The target is plastocyanin from an unclassified Dyadobacter, possibly just one domain of the protein.

Target sequence: MNWPLRISLTIILLTADRNASHLIGYQNNPNTSSFVANHVVEVRQMAFVPSSITVRKGERVTFINRDIVRHDITEEKKAWQSRPLGTGKSWTFTVMRSADYYCSIHPVMKGKITVK

Starting minibinder sequence: DDDDDFLYLYKYAAGNNNADAPYTPADALTDAIDELEMLAHFITKAIKKGDVKLVRTLIRYFIMAFEEYERLVNA

This is the structural model for those sequences.
């Protein structure tokens, strides 16, 4: 089964580069009211994409690992932290306040959530 | 034929085996070792394909994974 795994690995790396907008469309119904809004941040190429988002209090953020290596999402003062996410895994939480966060495995990776 | 590729990717992508249990330093070391093993496997395959761009990317990831492994061993 060489071709399915080879294609999957290549697609994961290339998809993280090229198809982020498609995932946003599938998770956020554009006709849905703001109380169900779910913002998507992809983790790919050793970065959070987008690295900065603005949300309303009570909205949700979903992190999806599109990188081949594992990542976590850790608030800078450790008020919250995901478990490490393997390739293709996701983690969602409800945002109540602005936060700076990073990957504790790769601390150069930084992101920001601003509550408006 | 490429059951090994599927095994490495599947094992690594599974991530947390028990989300309710604490994530321990031993878990982190196991994950780091699994990640190095998976990257070494795919580096070798990328080299055989002559995919230089992918090899460069995977080697960079391997170095970062080794640095995490080193931190965990020396902690």
């Amino acid at each position: 089964m060489n071709w399915p795994l080879r294609i999957s690995l290549t697609i994961i790396l290339l998809t993280a580069d090229r198809n982020a907008s498609h995932l946003i469309g599938y998770q956020n119904n554009p006709n849905t009211s703001s109380f169900v809004a779910n913002h998507v941040v992809e983790v790919r190429q050793m970065a959070f994409v987008p690295s900065s988002i603005t949300v309303r209090k009570g909205e949700r953020v979903t992190f999806i690992n599109r990188d081949i290596v594992r990542h976590d999402i850790t608030e800078e003062k450790k008020a919250w932290q995901s478990r490490p996410l393997g390739t293709g895994k996701s983690w969602t939480f409800t945002v109540m306040r602005s936060a700076d966060y990073y990957c504790s495995i790769h601390p150069v990776m930084k992101g920001k959530i601003t509550v408006k | 034929d490429d059951d090994d590729d599927f095994l490495y990717l599947y094992k690594y992508a599974a991530g947390n085996n028990n989300a309710d249990a604490p994530y321990t330093p031993a878990d982190a070391l196991t994950d780091a070792i699994d990640e190095l093993e998976m990257l070494a496997h795919f580096i070798t395959k990328a080299i055989k394909k002559g995919d230089v761009k992918l090899v460069r990317t995977l080697i960079r990831y391997f170095i970062m994974a080794f640095e995490e492994y080193e931190r965990l061993v020396n902690a």

All structures and binding outcomes here are predictions, with no experimental measurement behind them.

The first mutant combines L9Y and L39M, and it scores far below the starting design. Originally, L9 in the binder's helix 1 only grazes target L5, while L39 in helix 2 rests against target V69. The model cannot place the mutant reliably, so neither substitution can be singled out. The starting sequence remains the working design.

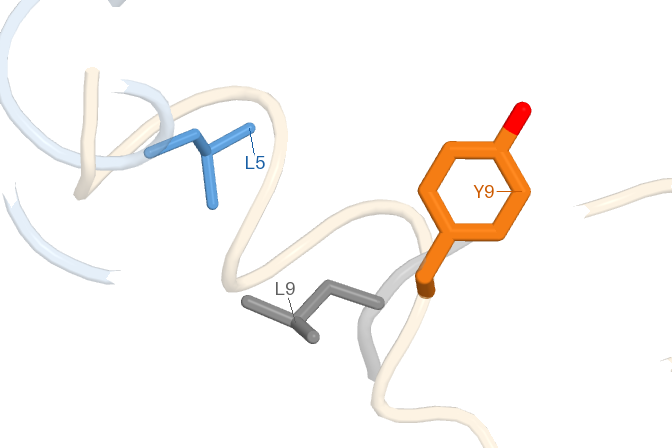
Binder L9Y near target L5, overlaid on the earlier pose, with the old side chain gray, the new one orange and target residues blue. Only one of the repeated predictions is pictured each time, with dashes for its possible hydrogen bonds; a bond that most other predictions lack is treated as absent in the text.

With Y10K, A19D and L54R, the modelled interaction gets stronger. Binder loop residue 19 keeps its backbone hydrogen bond to target R83, position 10 still has no lasting contact, and position 54 in helix 3 loses a faint one with target L13. The pose shifts, bringing binder E35 against target R70, while binder Y12 loses its hydrogen bond to R70's backbone. An aspartate near R83 may offer favorable charge, but the contacts do not clearly explain the gain. All three substitutions enter the working design.

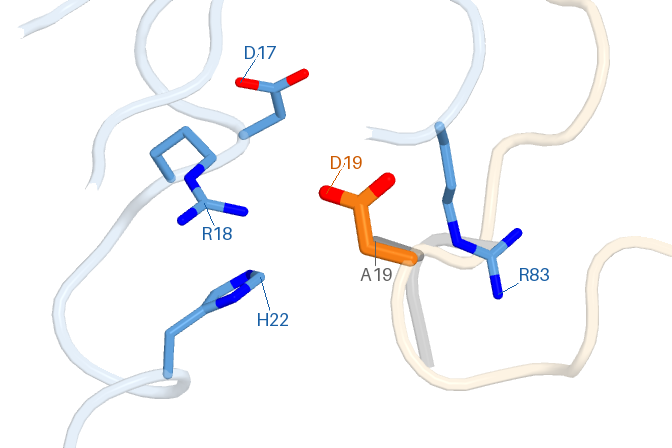
Binder A19D with target D17, R18, H22 and R83, the old binder overlaid on the new pose.

Next, F6Y, L9A and N17F together come out far ahead in the prediction. Binder F6 only brushed target S8, whereas Y6 lies against target R66 and T87. A9 nestles against target I68 and T87, which the leucine hardly reached, and loop residue 17 has no steady contact before or after. In the shifted pose, binder K10 and A13 also meet T87, and A13 meets target G86. The small alanine may let helix 1 settle closer, though its share of the gain is unknown. The three are carried forward.

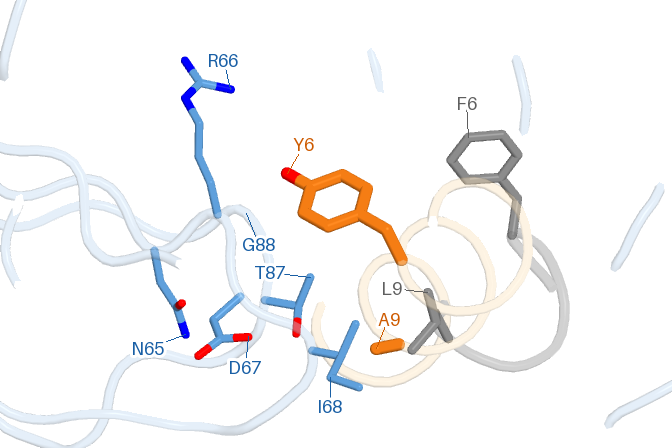
Binder F6Y and L9A with target N65 to I68, T87 and G88, the old binder overlaid on the new pose.

A32V with M38F, both in helix 2, is less likely to bind than the working design, by the model. V32 turns a glancing contact with target R70 into a firm one, but F38, like the methionine, only skims target I68, and now T87 too. The binder shifts and picks up target Q45, G88 and K89, while its K10 and A13 leave the G86–T87 patch. The added bulk may be unseating helix 1. Neither substitution is kept.

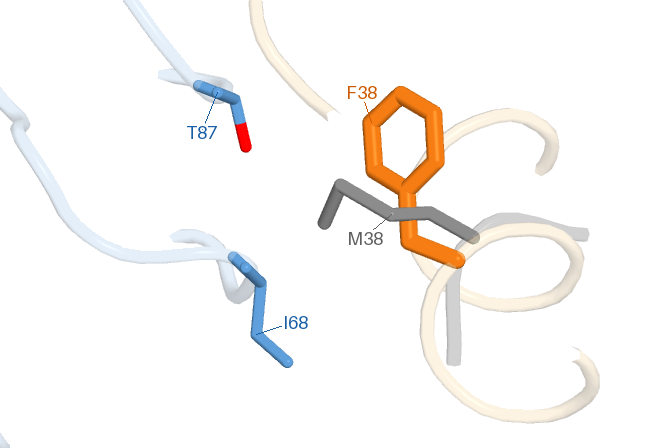
Binder M38F with target I68 and T87, the old binder overlaid on the new pose.

The mutant carrying Y8D, L39F and Y61L falls far behind in the prediction and has no dependable pose. Binder Y8 had no regular contact and L39 leaned on target V69. Y61, in helix 3, covered target M46, D67, I68 and V69 and hydrogen-bonded to D67. Leucine supplies neither the broad ring nor the hydroxyl, making it a plausible cause, though not an isolated one.

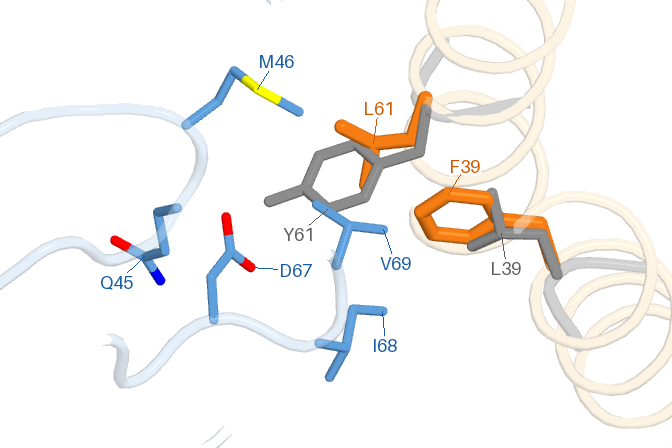
Binder Y61L and L39F with target Q45, M46, D67, I68 and V69, overlaid on the earlier pose.

Y6D, A21W and L58W make the modelled interaction much weaker. Binder D6 loses the tyrosine's hold on target R66 and T87, and loop residue 21 trades its backbone hydrogen bond to target R83 for a passing touch. W58 does press on target I68 more than the leucine did, but the pose moves and binder A9 and K10 lose their contacts. The extra packing apparently cannot make up for loosening helix 1 and the loop.

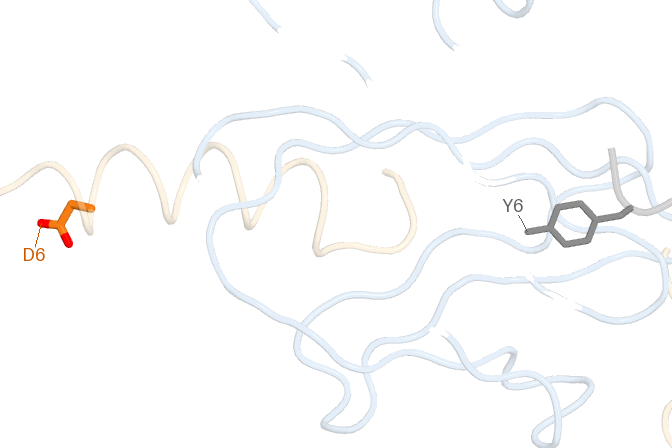
Binder Y6D, the old binder overlaid on the new pose, with no target residue near enough to draw.

Combining Y6Q, A13E and Y23E gives a mutant that scores far below the working design, with no trustworthy placement. All three sites were in contact: binder Y6 with target R66 and T87, A13 with target G86 and T87, and loop residue Y23 with target P84. Glutamate is probably a poor substitute both in the close fit at 13 and for a ring lying on proline.

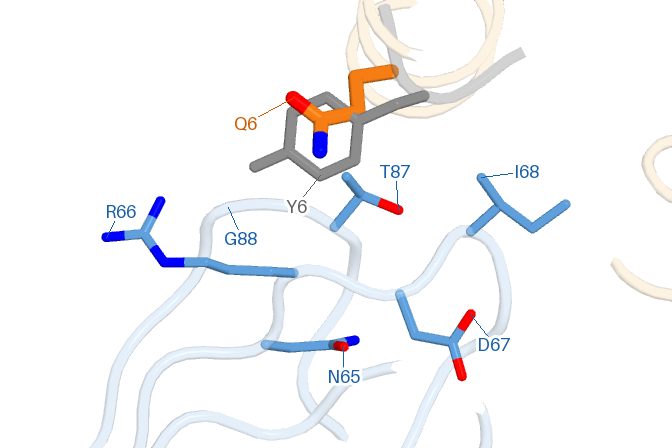
Binder Y6Q with target N65 to I68, T87 and G88.

With E35Y, F42L and Y61N, the binder is much less likely to bind, by the model, which finds no convincing pose. Binder E35 lay against target V69 and R70, forming a salt bridge with R70 and a hydrogen bond to its backbone. Tyrosine cannot provide that charge. The mutant also shrinks F42, which met target I68, and removes the Y61 ring from the target's M46 and D67–V69 patch, so several losses may add up.

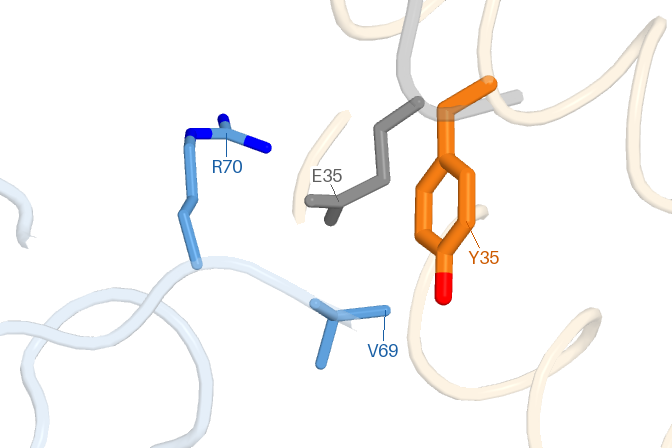
Binder E35Y with target V69 and R70, overlaid on the earlier pose.

The pair A13V and E35A also lands far behind in the prediction, and its position on the target is uncertain. Alanine removes the carboxylate that held target R70, while branched valine may crowd the spot where binder A13 met target G86 and T87. Either could be responsible.

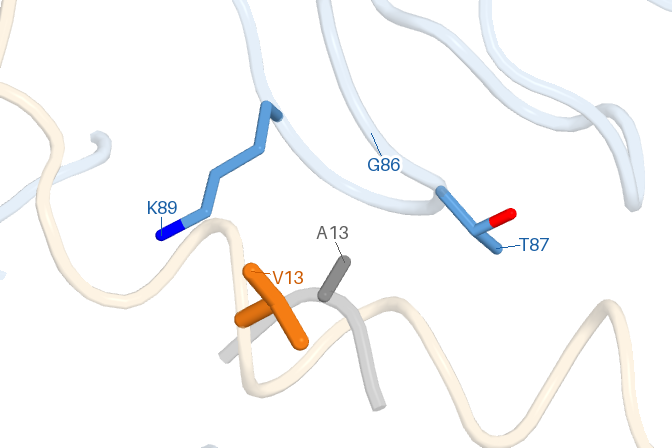
Binder A13V with target G86, T87 and K89, overlaid on the earlier pose.

For Y8L, K11Q and E35S, the modelled interaction becomes far weaker and no clear pose emerges. Binder Y8 had no stable contact and K11 only grazed target L9, so suspicion falls mainly on position 35. Serine can hydrogen-bond, but it is short and uncharged, and cannot replace the salt bridge to target R70.

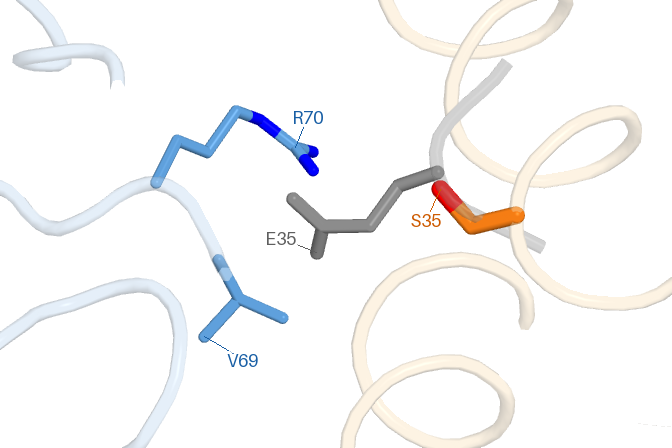
Binder E35S with target V69 and R70, overlaid on the earlier pose.

E35K, E37L and M64Q together score far below the working design, again without a reliable placement. Lysine puts a positive charge where binder E35 paired with target R70, which would be expected to repel it. Binder E37 had no consistent contact, while M64 in helix 3 lay against target M46 and H106. The charge reversal is the likeliest cause, but it is not tested alone.

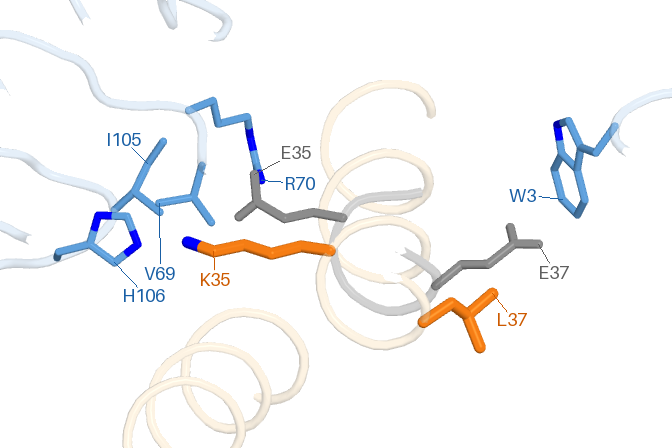
Binder E35K and E37L with target W3, V69, R70, I105 and H106, overlaid on the earlier pose.

D5T with D31F comes out about level in the prediction. Binder T5 sits against target I68, which the aspartate scarcely reached, and F31 stays on target R70 as D31 did. As the pose shifts, binder F17 gains target R70, P84 and L85, while binder K10, L39 and F42 lose their contacts with T87, V69 and I68 respectively. Gains and losses may cancel, and the working design is unchanged.

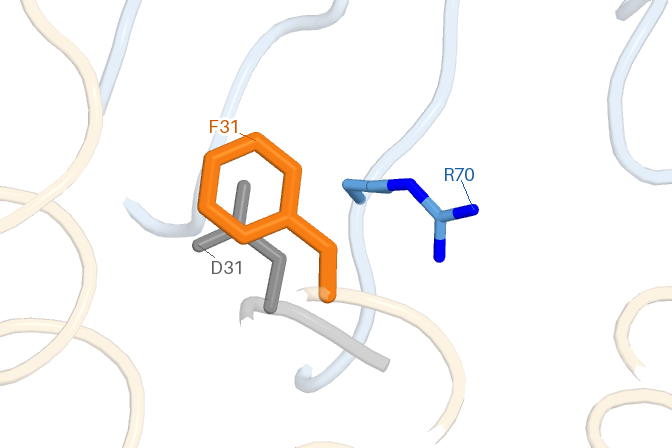
Binder D31F with target R70.

Y6R and F17T likewise leave the modelled interaction about as strong as before. Binder R6 keeps target R66 and T87 and adds D67 and I68, while T17 just brushes target K89 where the phenylalanine had no steady partner. Binder A13 loses T87, and Y61 no longer packs against D67. Arginine's long chain and flat end seem able to stand in for the tyrosine ring, but the pair is not adopted.

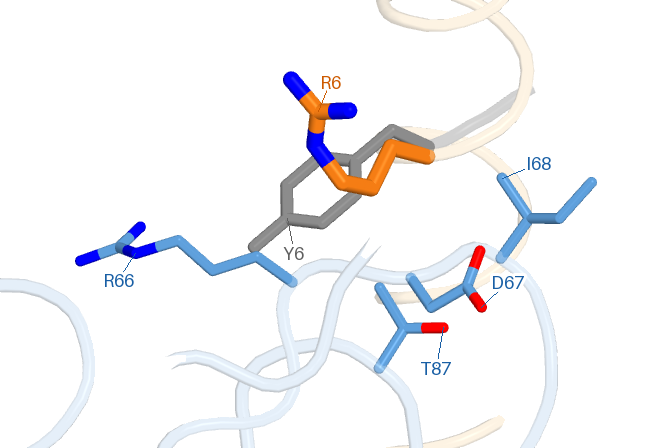
Binder Y6R with target R66, D67, I68 and T87, the old binder overlaid on the new pose.

A14G, M38H and L58G yield a mutant that is far less likely to bind, by the model, and that it cannot position with confidence. Binder A14 only skimmed target K89, and M38 and L58 only skimmed target I68, so direct contacts explain little. Two glycines within helices may instead destabilize the binder's fold.

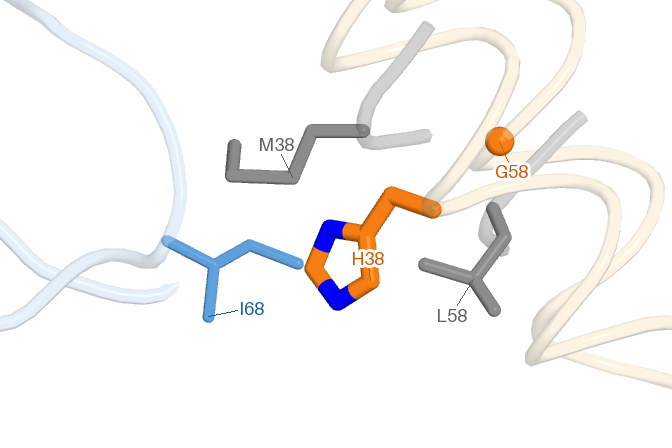
Binder M38H and L58G with target I68, overlaid on the earlier pose.

With D5I and M64A, the mutant comes out ahead in the prediction. Binder I5 replaces a marginal contact with hydrophobic packing against target I68, while A64 largely gives up the methionine's hold on target M46 and H106. Binder Y6 gains I68 and F17 gains target R70 and P84. Binder K10 and L39 lose contacts, and D19 loses its backbone bond to target R83. Covering I68 may help, although T5 also reached it without a net gain, so M64A may contribute. Both join the working design.

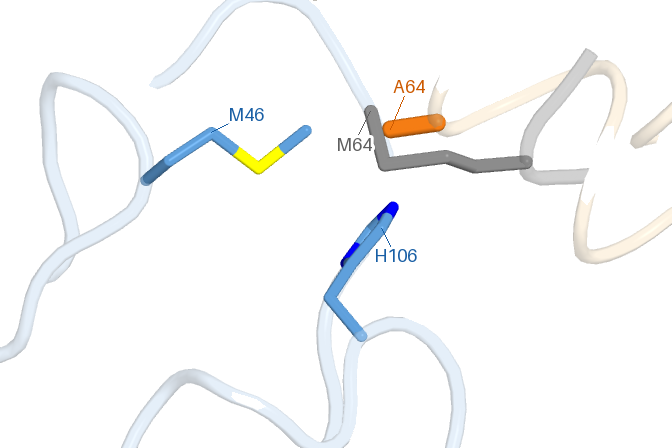
Binder M64A with target M46 and H106.

N18V with E35Y scores far below this working design and has no dependable pose. Binder loop residue N18 bonded to target R83 through its backbone, which valine could in principle still do, though it may alter the loop's shape. Tyrosine at 35 again removes the salt bridge to target R70, the more likely cause.

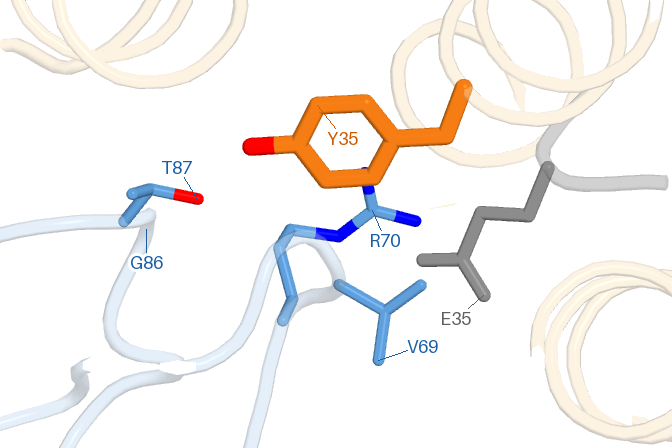
Binder E35Y with target V69, R70, G86 and T87.

The best design overall carries D5I, F6Y, L9A, Y10K, N17F, A19D, L54R and M64A. It comes out far ahead of the start in the prediction, with a confidently modelled interface.

Final sequence: DDDDIYLYAKKYAAGNFNDDAPYTPADALTDAIDELEMLAHFITKAIKKGDVKRVRTLIRYFIAAFEEYERLVNA

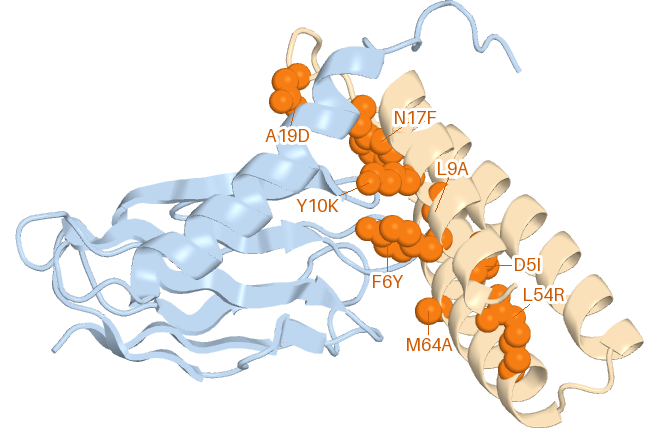
The whole final complex, with the target pale blue, the binder pale orange and side chains that differ from the start as orange spheres.

The predictions favor a binder that surrounds target R70 and covers the neighboring hydrophobic I68 and V69. Glutamate at binder position 35 appears central: every mutant replacing it falls far behind, though each carries other substitutions too. In the final model, binder E68 adds another salt bridge to R70, and F17, Y23, A28 and D31 also contact it. Tyrosine at binder 61 spans target M46 and D67–V69, while binder E68 and R71 reach target I105.

On helix 1, the predictions favor a hydrophobic residue at 5, a large side chain such as tyrosine or arginine at 6, and alanines at 9 and 13 against target I68, G86 and T87. The binder's loop holds target R83 through the backbone at 18 and 21 and a salt bridge from D19, with rings at 17 and 23 against target P84. Judging from these combined substitutions, the changes to avoid are losing the acid at 35 or the tyrosine at 61, placing aspartate or glutamine at 6, enlarging 9 or 13, and putting glycine in the helices.